Biochemist: The target is the chaperone NapD from Hyphomicrobium: MRDSDRGAVVHISSAVIRCLPAAVETVRGCIEALGMAEVVHVEGNKLIVIIEGPSSGTVGDCLTQISAYEGVVSAAMVYEQVEPAESAGEEA

The starting design is an 80-residue minibinder: MDELYEEMKEEIRESDDYREVIKVFAKFLTLFYMRNGELDLEGFAEVLEGLVEDAESEEERVLAQVFKERIEELIRERRR

In silico complex, binder last:
């Protein structure tokens, strides 16, 4: 058993995704299919997305992928928080 | 504004772990930004102060205080 991996971190970020009106539902589905992103709010042409990943690079790649979806006008990160993976390892 | 406050409070109380609370904080800060057209950190700090005052548990109070301090740190970094 190796507990030395407890130094790992999780990056939790939020972003506003702006899309064309007709694309909102399709974009939502694409985002949720990624497996690391969740749409937590939809308001008109805008979606708020929470992204979790093991590094800022992974989160950034996710945003880049979202920004490339058909119908997405922009994807802008608003907040980022880095946490220890302590919640996964604290219970030992 | 009262609607945002009440929704945030309810979601924090329904959260089962700290990571979920972080996501609630991130969601509502982002929603606050989206509706104001700019990131009004001072206004959001006031929302968090209200949550500290209304906290039902020590954990809820500490979490609200942690996020308030994080917002205050961001305010200091802006220097504008």
């Amino acid at each position: 058993m190796r507990d030395s991996d407890r130094g790992a971190v999780v990056h939790i970020s939020s972003a506003v995704i702006r899309c064309l009106p007709a694309a909102v539902e399709t974009v939502r589905g694409c985002i949720e299919a990624l497996g690391m992103a969740e749409v937590v709010h939809v308001e008109g042409n805008k979606l708020i997305v929470i992204i979790e990943g093991p590094s800022s690079g992974t989160v950034g790649d996710c945003l880049t992928q979202i920004s490339a979806y058909e119908g997405v006008v922009s994807a802008a990160m608003v907040y980022e928080q880095v946490e220890p993976a302590e919640s996964a390892g604290e219970e030992a | 504004m009262d609607e945002l406050y009440e929704e945030m409070k309810e979601e924090i109380r329904e959260s089962d772990d700290y990571r979920e609370v972080i996501k609630v904080f991130a969601k509502f800060l982002t929603l606050f930004y989206m509706r104001n057209g700019e990131l009004d950190l001072e206004g959001f700090a006031e929302v968090l102060e209200g949550l500290v005052e209304d906290a039902e548990s020590e954990e809820e109070r500490v979490l609200a205080q942690v996020f308030k301090e994080r917002i205050e740190e961001l305010i200091r970094e802006r220097r504008r």

Where do they meet?

Structural biologist: Binder helix 2 lies across target strands carrying hydrophobic Ile12, Ile48, Ile50, Val78 and Tyr79, polar Ser14, and acidic Glu43, Glu52 and Glu83. All structures and outcomes here are computed predictions, not measurements.

Biochemist: Binder Glu73, in helix 4, has no steady target contact. Does Glu73Lys strengthen binding?

Structural biologist: No, predicted binding stays about the same. Lysine makes no lasting contact either, which probably explains why reversing the charge matters little.

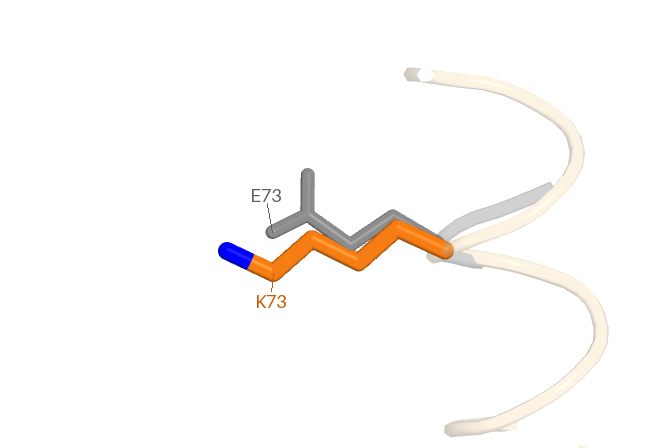
Glu73Lys, with no target residue near enough to draw; close-ups show old side chains gray, new ones orange and target residues blue. The close-ups each come from a single predicted structure, whose polar contacts are dashed; a bond that most other predictions lack is treated as absent in the text.

Biochemist: In helix 2, Ile22 touches target Ile12, Gln81 and Glu83; Lys23 touches Ile50 and pairs with Glu52; Lys27 touches Val40. Is Ile22Leu/Lys23Glu/Lys27Arg an improvement?

Structural biologist: No, a predicted regression. Arg27 keeps target Val40, Leu22 loses Gln81, and Glu23 trades a salt bridge for a place near acidic Glu38 and Glu52. Repulsion is the likeliest cause, though it isn't isolated.

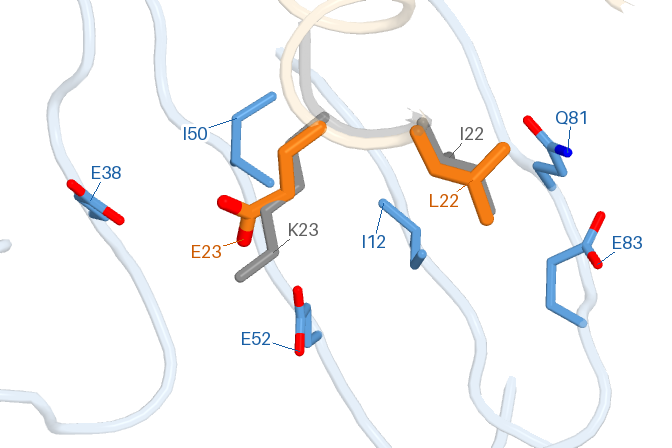
Ile22Leu and Lys23Glu with target Ile12, Glu38, Glu52 and Gln81.

Biochemist: Binder Leu29 rests on target Tyr79, and Arg35 forms a salt bridge with Glu43. How does Leu29His/Arg35Tyr stack up against the running best?

Structural biologist: Behind it, as modelled. His29 still meets target Tyr79, and Tyr35 hydrogen-bonds to Glu43. Losing the charge pair or making position 29 more polar could each cost something.

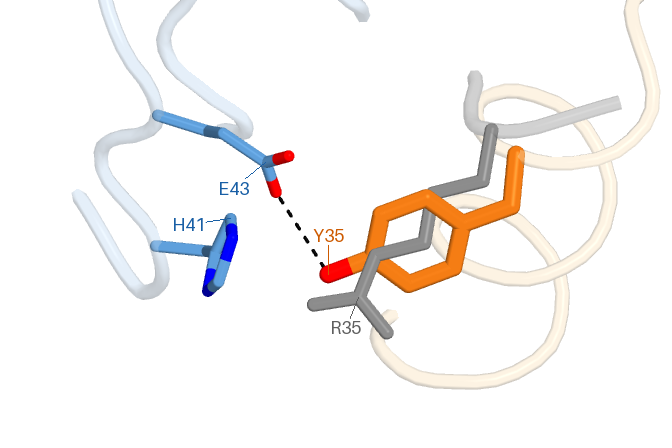
Arg35Tyr with target His41 and Glu43.

Biochemist: Binder Thr30 hydrogen-bonds to target Ser14 and touches Ile48 and Val78. Does Thr30Ile/Arg35His, which also edits Glu43's partner, strengthen binding?

Structural biologist: No, predicted binding weakens. Ile30 reaches additional target residues, including Ala15 and Val16, but has no hydroxyl for Ser14, and His35 leaves Glu43. The extra packing apparently cannot repay those polar losses.

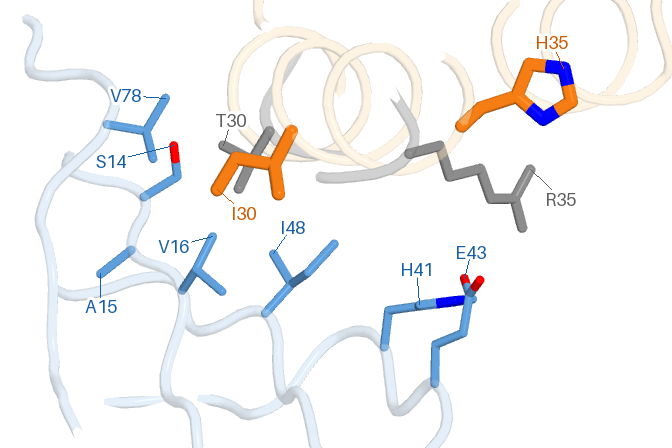
Thr30Ile/Arg35His with target Ser14, Val16, Glu43 and Ile48.

Biochemist: Binder Phe25 lies against target Tyr79. Is Phe25Tyr an improvement?

Structural biologist: No, predicted binding is neither better nor worse. Tyr25 has no steady contact, so that ring packing may contribute little.

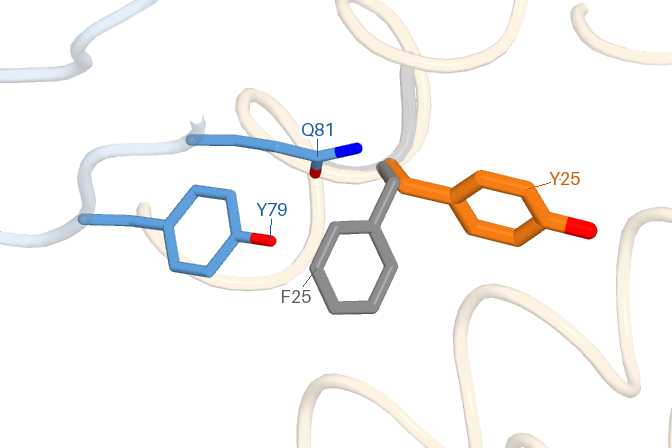
Phe25Tyr with target Tyr79 and Gln81.

Biochemist: Binder Arg19 touches target Val10 and Ile12, Lys23 pairs with Glu52, and Phe67 in helix 4 grazes Gln81. How does Arg19Asp/Lys23Ala/Phe67Tyr stack up?

Structural biologist: Far behind, in the prediction. The binder shifts: Asp19 loses contact, Ala23 only brushes target Val78, Tyr67 only brushes Glu43, and Arg35's salt bridge breaks. Removing positive charge opposite an acidic surface plausibly unseats the helix.

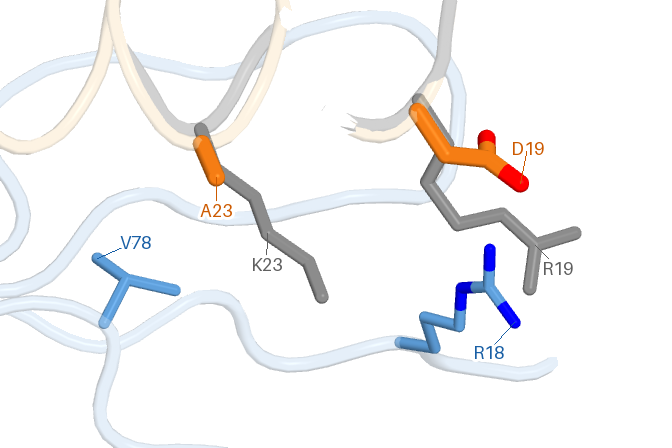
Arg19Asp and Lys23Ala, with the earlier binder superimposed on this pose, near target Arg18 and Val78.

Biochemist: Binder Asp17, in a loop, and Leu63, in helix 4, have no steady contacts, while Lys23 has target Ile50 and Glu52. Does Asp17Thr/Lys23Arg/Leu63Lys strengthen binding?

Structural biologist: Yes, predicted binding strengthens, and this becomes the running best. Arg23 keeps its packing and bridges both target Glu38 and Glu52, which suits its broad guanidinium group. Thr17 and Lys63 make no steady contact, but all three edits carry forward and the credit can't be divided.

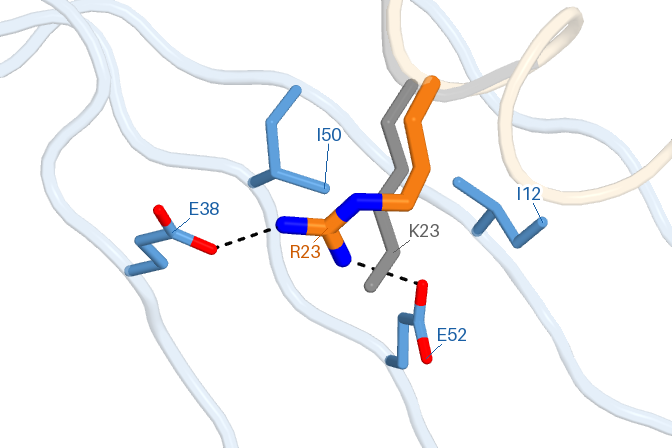
Lys23Arg with target Glu38, Ile50 and Glu52.

Biochemist: Binder Thr30 still sits against target Ser14, Ile48 and Val78. Is Thr30Phe an improvement?

Structural biologist: No, a large predicted regression, with no reliable binding arrangement emerging. The ring probably overfills the space, and it cannot replace the hydrogen bond.

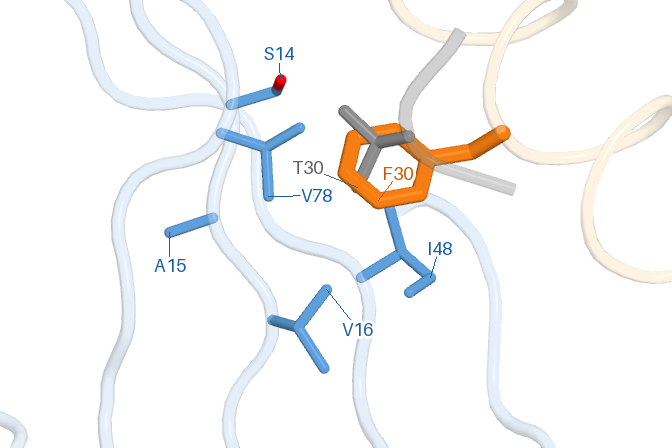
Thr30Phe with target Ser14, Val16, Ile48 and Val78.

Biochemist: Binder Lys27 now hydrogen-bonds to the backbone of target Val40, and Thr30 to Ser14. How does Lys27Met/Thr30Leu stack up?

Structural biologist: Far behind, as computed. Met27 still touches target Val40, and Leu30 spreads onto Ala15 and Val16, but both hydrogen bonds disappear. Hydrophobic bulk again seems a poor substitute.

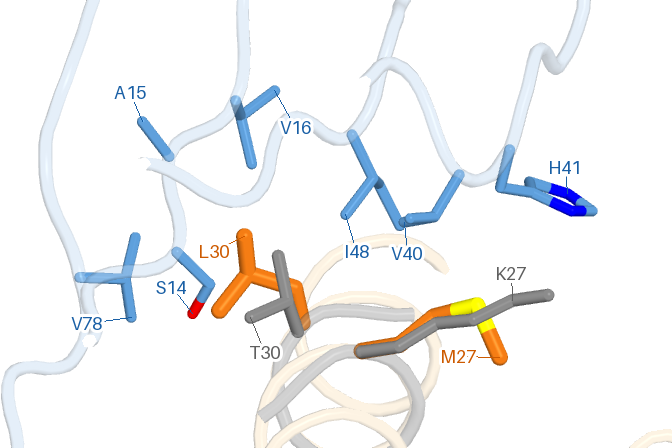
Lys27Met/Thr30Leu with target Ser14, Val16, Val40 and Ile48.

Biochemist: Binder Tyr18, early in helix 2, leans on target Glu83. Does Tyr18Arg strengthen binding?

Structural biologist: Yes, it strengthens predicted binding and joins the running best. Arg18 forms a salt bridge with target Glu83, touches Ser87, Ala88 and Ala92, and makes a backbone hydrogen bond with Glu90. Binder Asp16 also gains a backbone bond to Ala92. The positive charge seems to help gather the target's acidic tail.

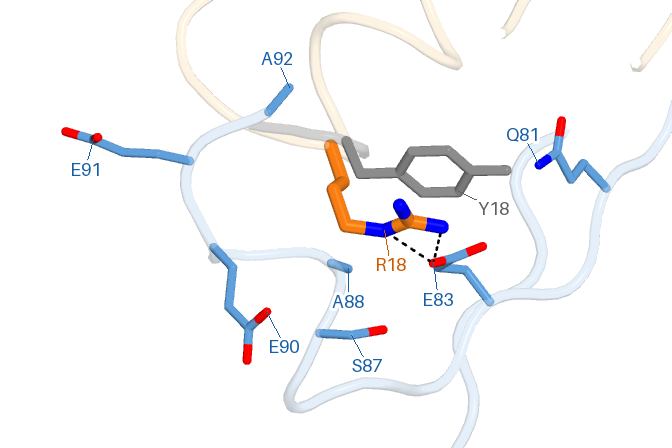
Tyr18Arg with target Glu83, Ser87, Ala88, Glu90 and Ala92.

Biochemist: With Arg18 holding target Glu83 and the tail, and Thr30 bonded to Ser14, is Arg18Gly/Thr30Val an improvement?

Structural biologist: No, a large predicted regression. Gly18 loses contact, and neighboring binder residues release the tail. Val30 preserves threonine's shape and packing but lacks its hydroxyl. Either loss could matter.

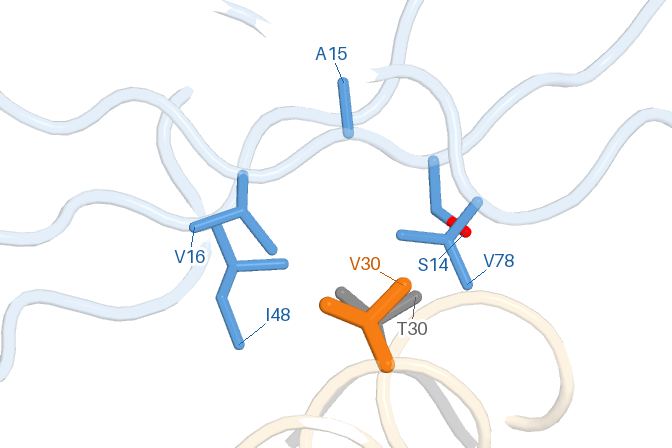
Thr30Val with target Ser14, Ile48 and Val78.

Biochemist: Binder Tyr33 touches target Val16 and Val78, while Gly50 in helix 3 has no steady contact. How does Tyr33Leu/Gly50Lys stack up?

Structural biologist: Ahead, as modelled, so both enter the running best. Leu33 merely grazes target Val78 and Lys50 has no steady partner, so contacts don't explain the gain. Replacing glycine might stabilize the helix.

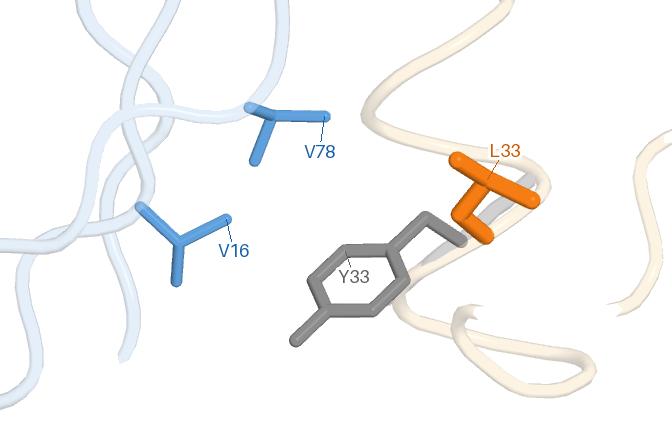
Tyr33Leu with target Val16 and Val78.

Biochemist: Binder Asp16 bonds through its backbone to target Ala92, Leu51 in helix 3 has no steady contact, and Arg70 in helix 4 touches and hydrogen-bonds to Tyr79. Does Asp16Gly/Leu51Asn/Arg70Leu strengthen binding?

Structural biologist: No, predicted binding weakens. Gly16 keeps its backbone bond and Asn51 stays off the target, but Leu70 only skims Tyr79 and Gln81, and binder Arg18 loses some tail packing. The missing hydrogen bond or a looser loop could be responsible.

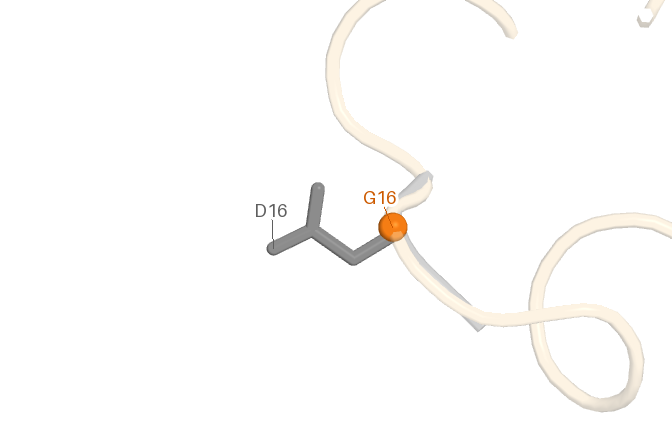
Asp16Gly, with no target residue near enough to draw.

Biochemist: Binder Phe25, Leu29 and Arg70 all contact target Tyr79. Is Phe25Tyr/Leu29Ser/Arg70Met an improvement?

Structural biologist: No, a large predicted regression. Tyr25 stays on target Tyr79, but Ser29, Met70 and binder Leu74 come away. Since Phe25Tyr alone was neutral earlier, the other edits probably do the damage by uncovering that ring.

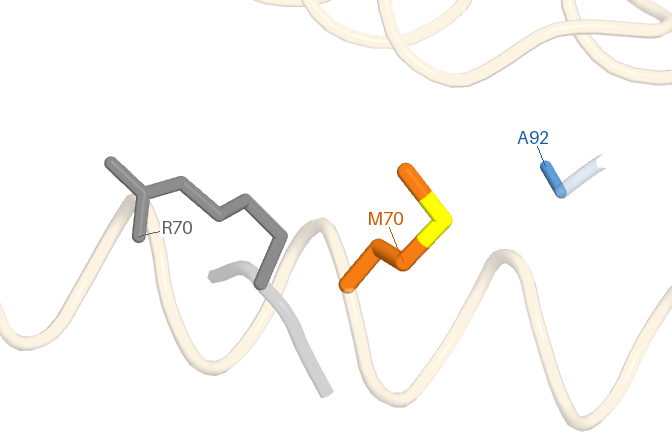
Arg70Met, with the earlier binder superimposed on this pose, near target Ala92.

Biochemist: Binder Met8, in helix 1, has no steady contact, and Asp16 has its backbone bond to target Ala92. How does Met8Tyr/Asp16Gly stack up?

Structural biologist: Far behind, in the prediction. Tyr8 stays off the target and Gly16 keeps the bond, so contacts offer no explanation. Both candidates with Gly16 fall behind, hinting at unhelpful loop flexibility, but neither isolates it.

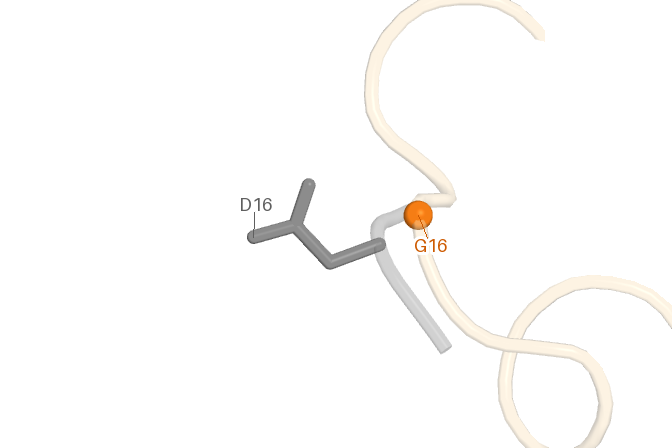
Asp16Gly, shown without target residues because none lies close enough.

Biochemist: Binder Val62 and Glu69, in helix 4, lack steady contacts. Does Val62Arg/Glu69Ala strengthen binding?

Structural biologist: No, predicted binding stays about the same. Ala69 has no steady partner, and Arg62 hydrogen-bonds to the backbone of target Ala92, perhaps too peripheral a contact to matter.

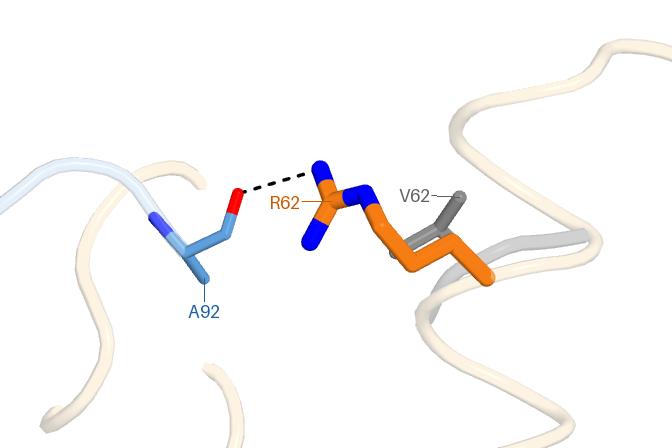
Val62Arg with target Ala92.

Biochemist: Which design is best overall?

Structural biologist: The one carrying Asp17Thr/Tyr18Arg/Lys23Arg/Tyr33Leu/Gly50Lys/Leu63Lys, with a confidently modelled interface and far better predicted binding than the start: MDELYEEMKEEIRESDTRREVIRVFAKFLTLFLMRNGELDLEGFAEVLEKLVEDAESEEERVKAQVFKERIEELIRERRR

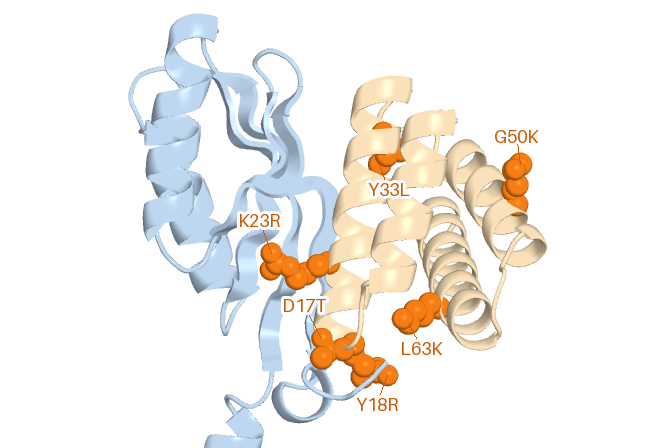
The final complex, target pale blue and binder pale orange, with side chains that differ from the start as orange spheres.

Biochemist: What does this target want from a binder?

Structural biologist: The predictions favor positive side chains along helix 2 facing the target's glutamates: Arg18 at Glu83, Arg19 at Glu52, Arg23 at Glu38 and Glu52, and Arg35 at Glu43. Only Arg18's benefit is isolated. Lys27 bonds to target Val40's backbone, and binder residues 16 to 19 hold the tail.

Hydrophobic side chains fill the rest: Ile22 on target Ile12, Leu31 and Met34 on Ile48, and Leu29 and Leu74 on Tyr79, supported by Arg70's hydrogen bond. Position 30 appears to need threonine's small size and its hydroxyl for target Ser14.

The predictions disfavor acids at binder positions 19 and 23, purely hydrophobic replacements at 30, uncovering target Tyr79 and, less certainly, glycine at binder positions 16 and 18.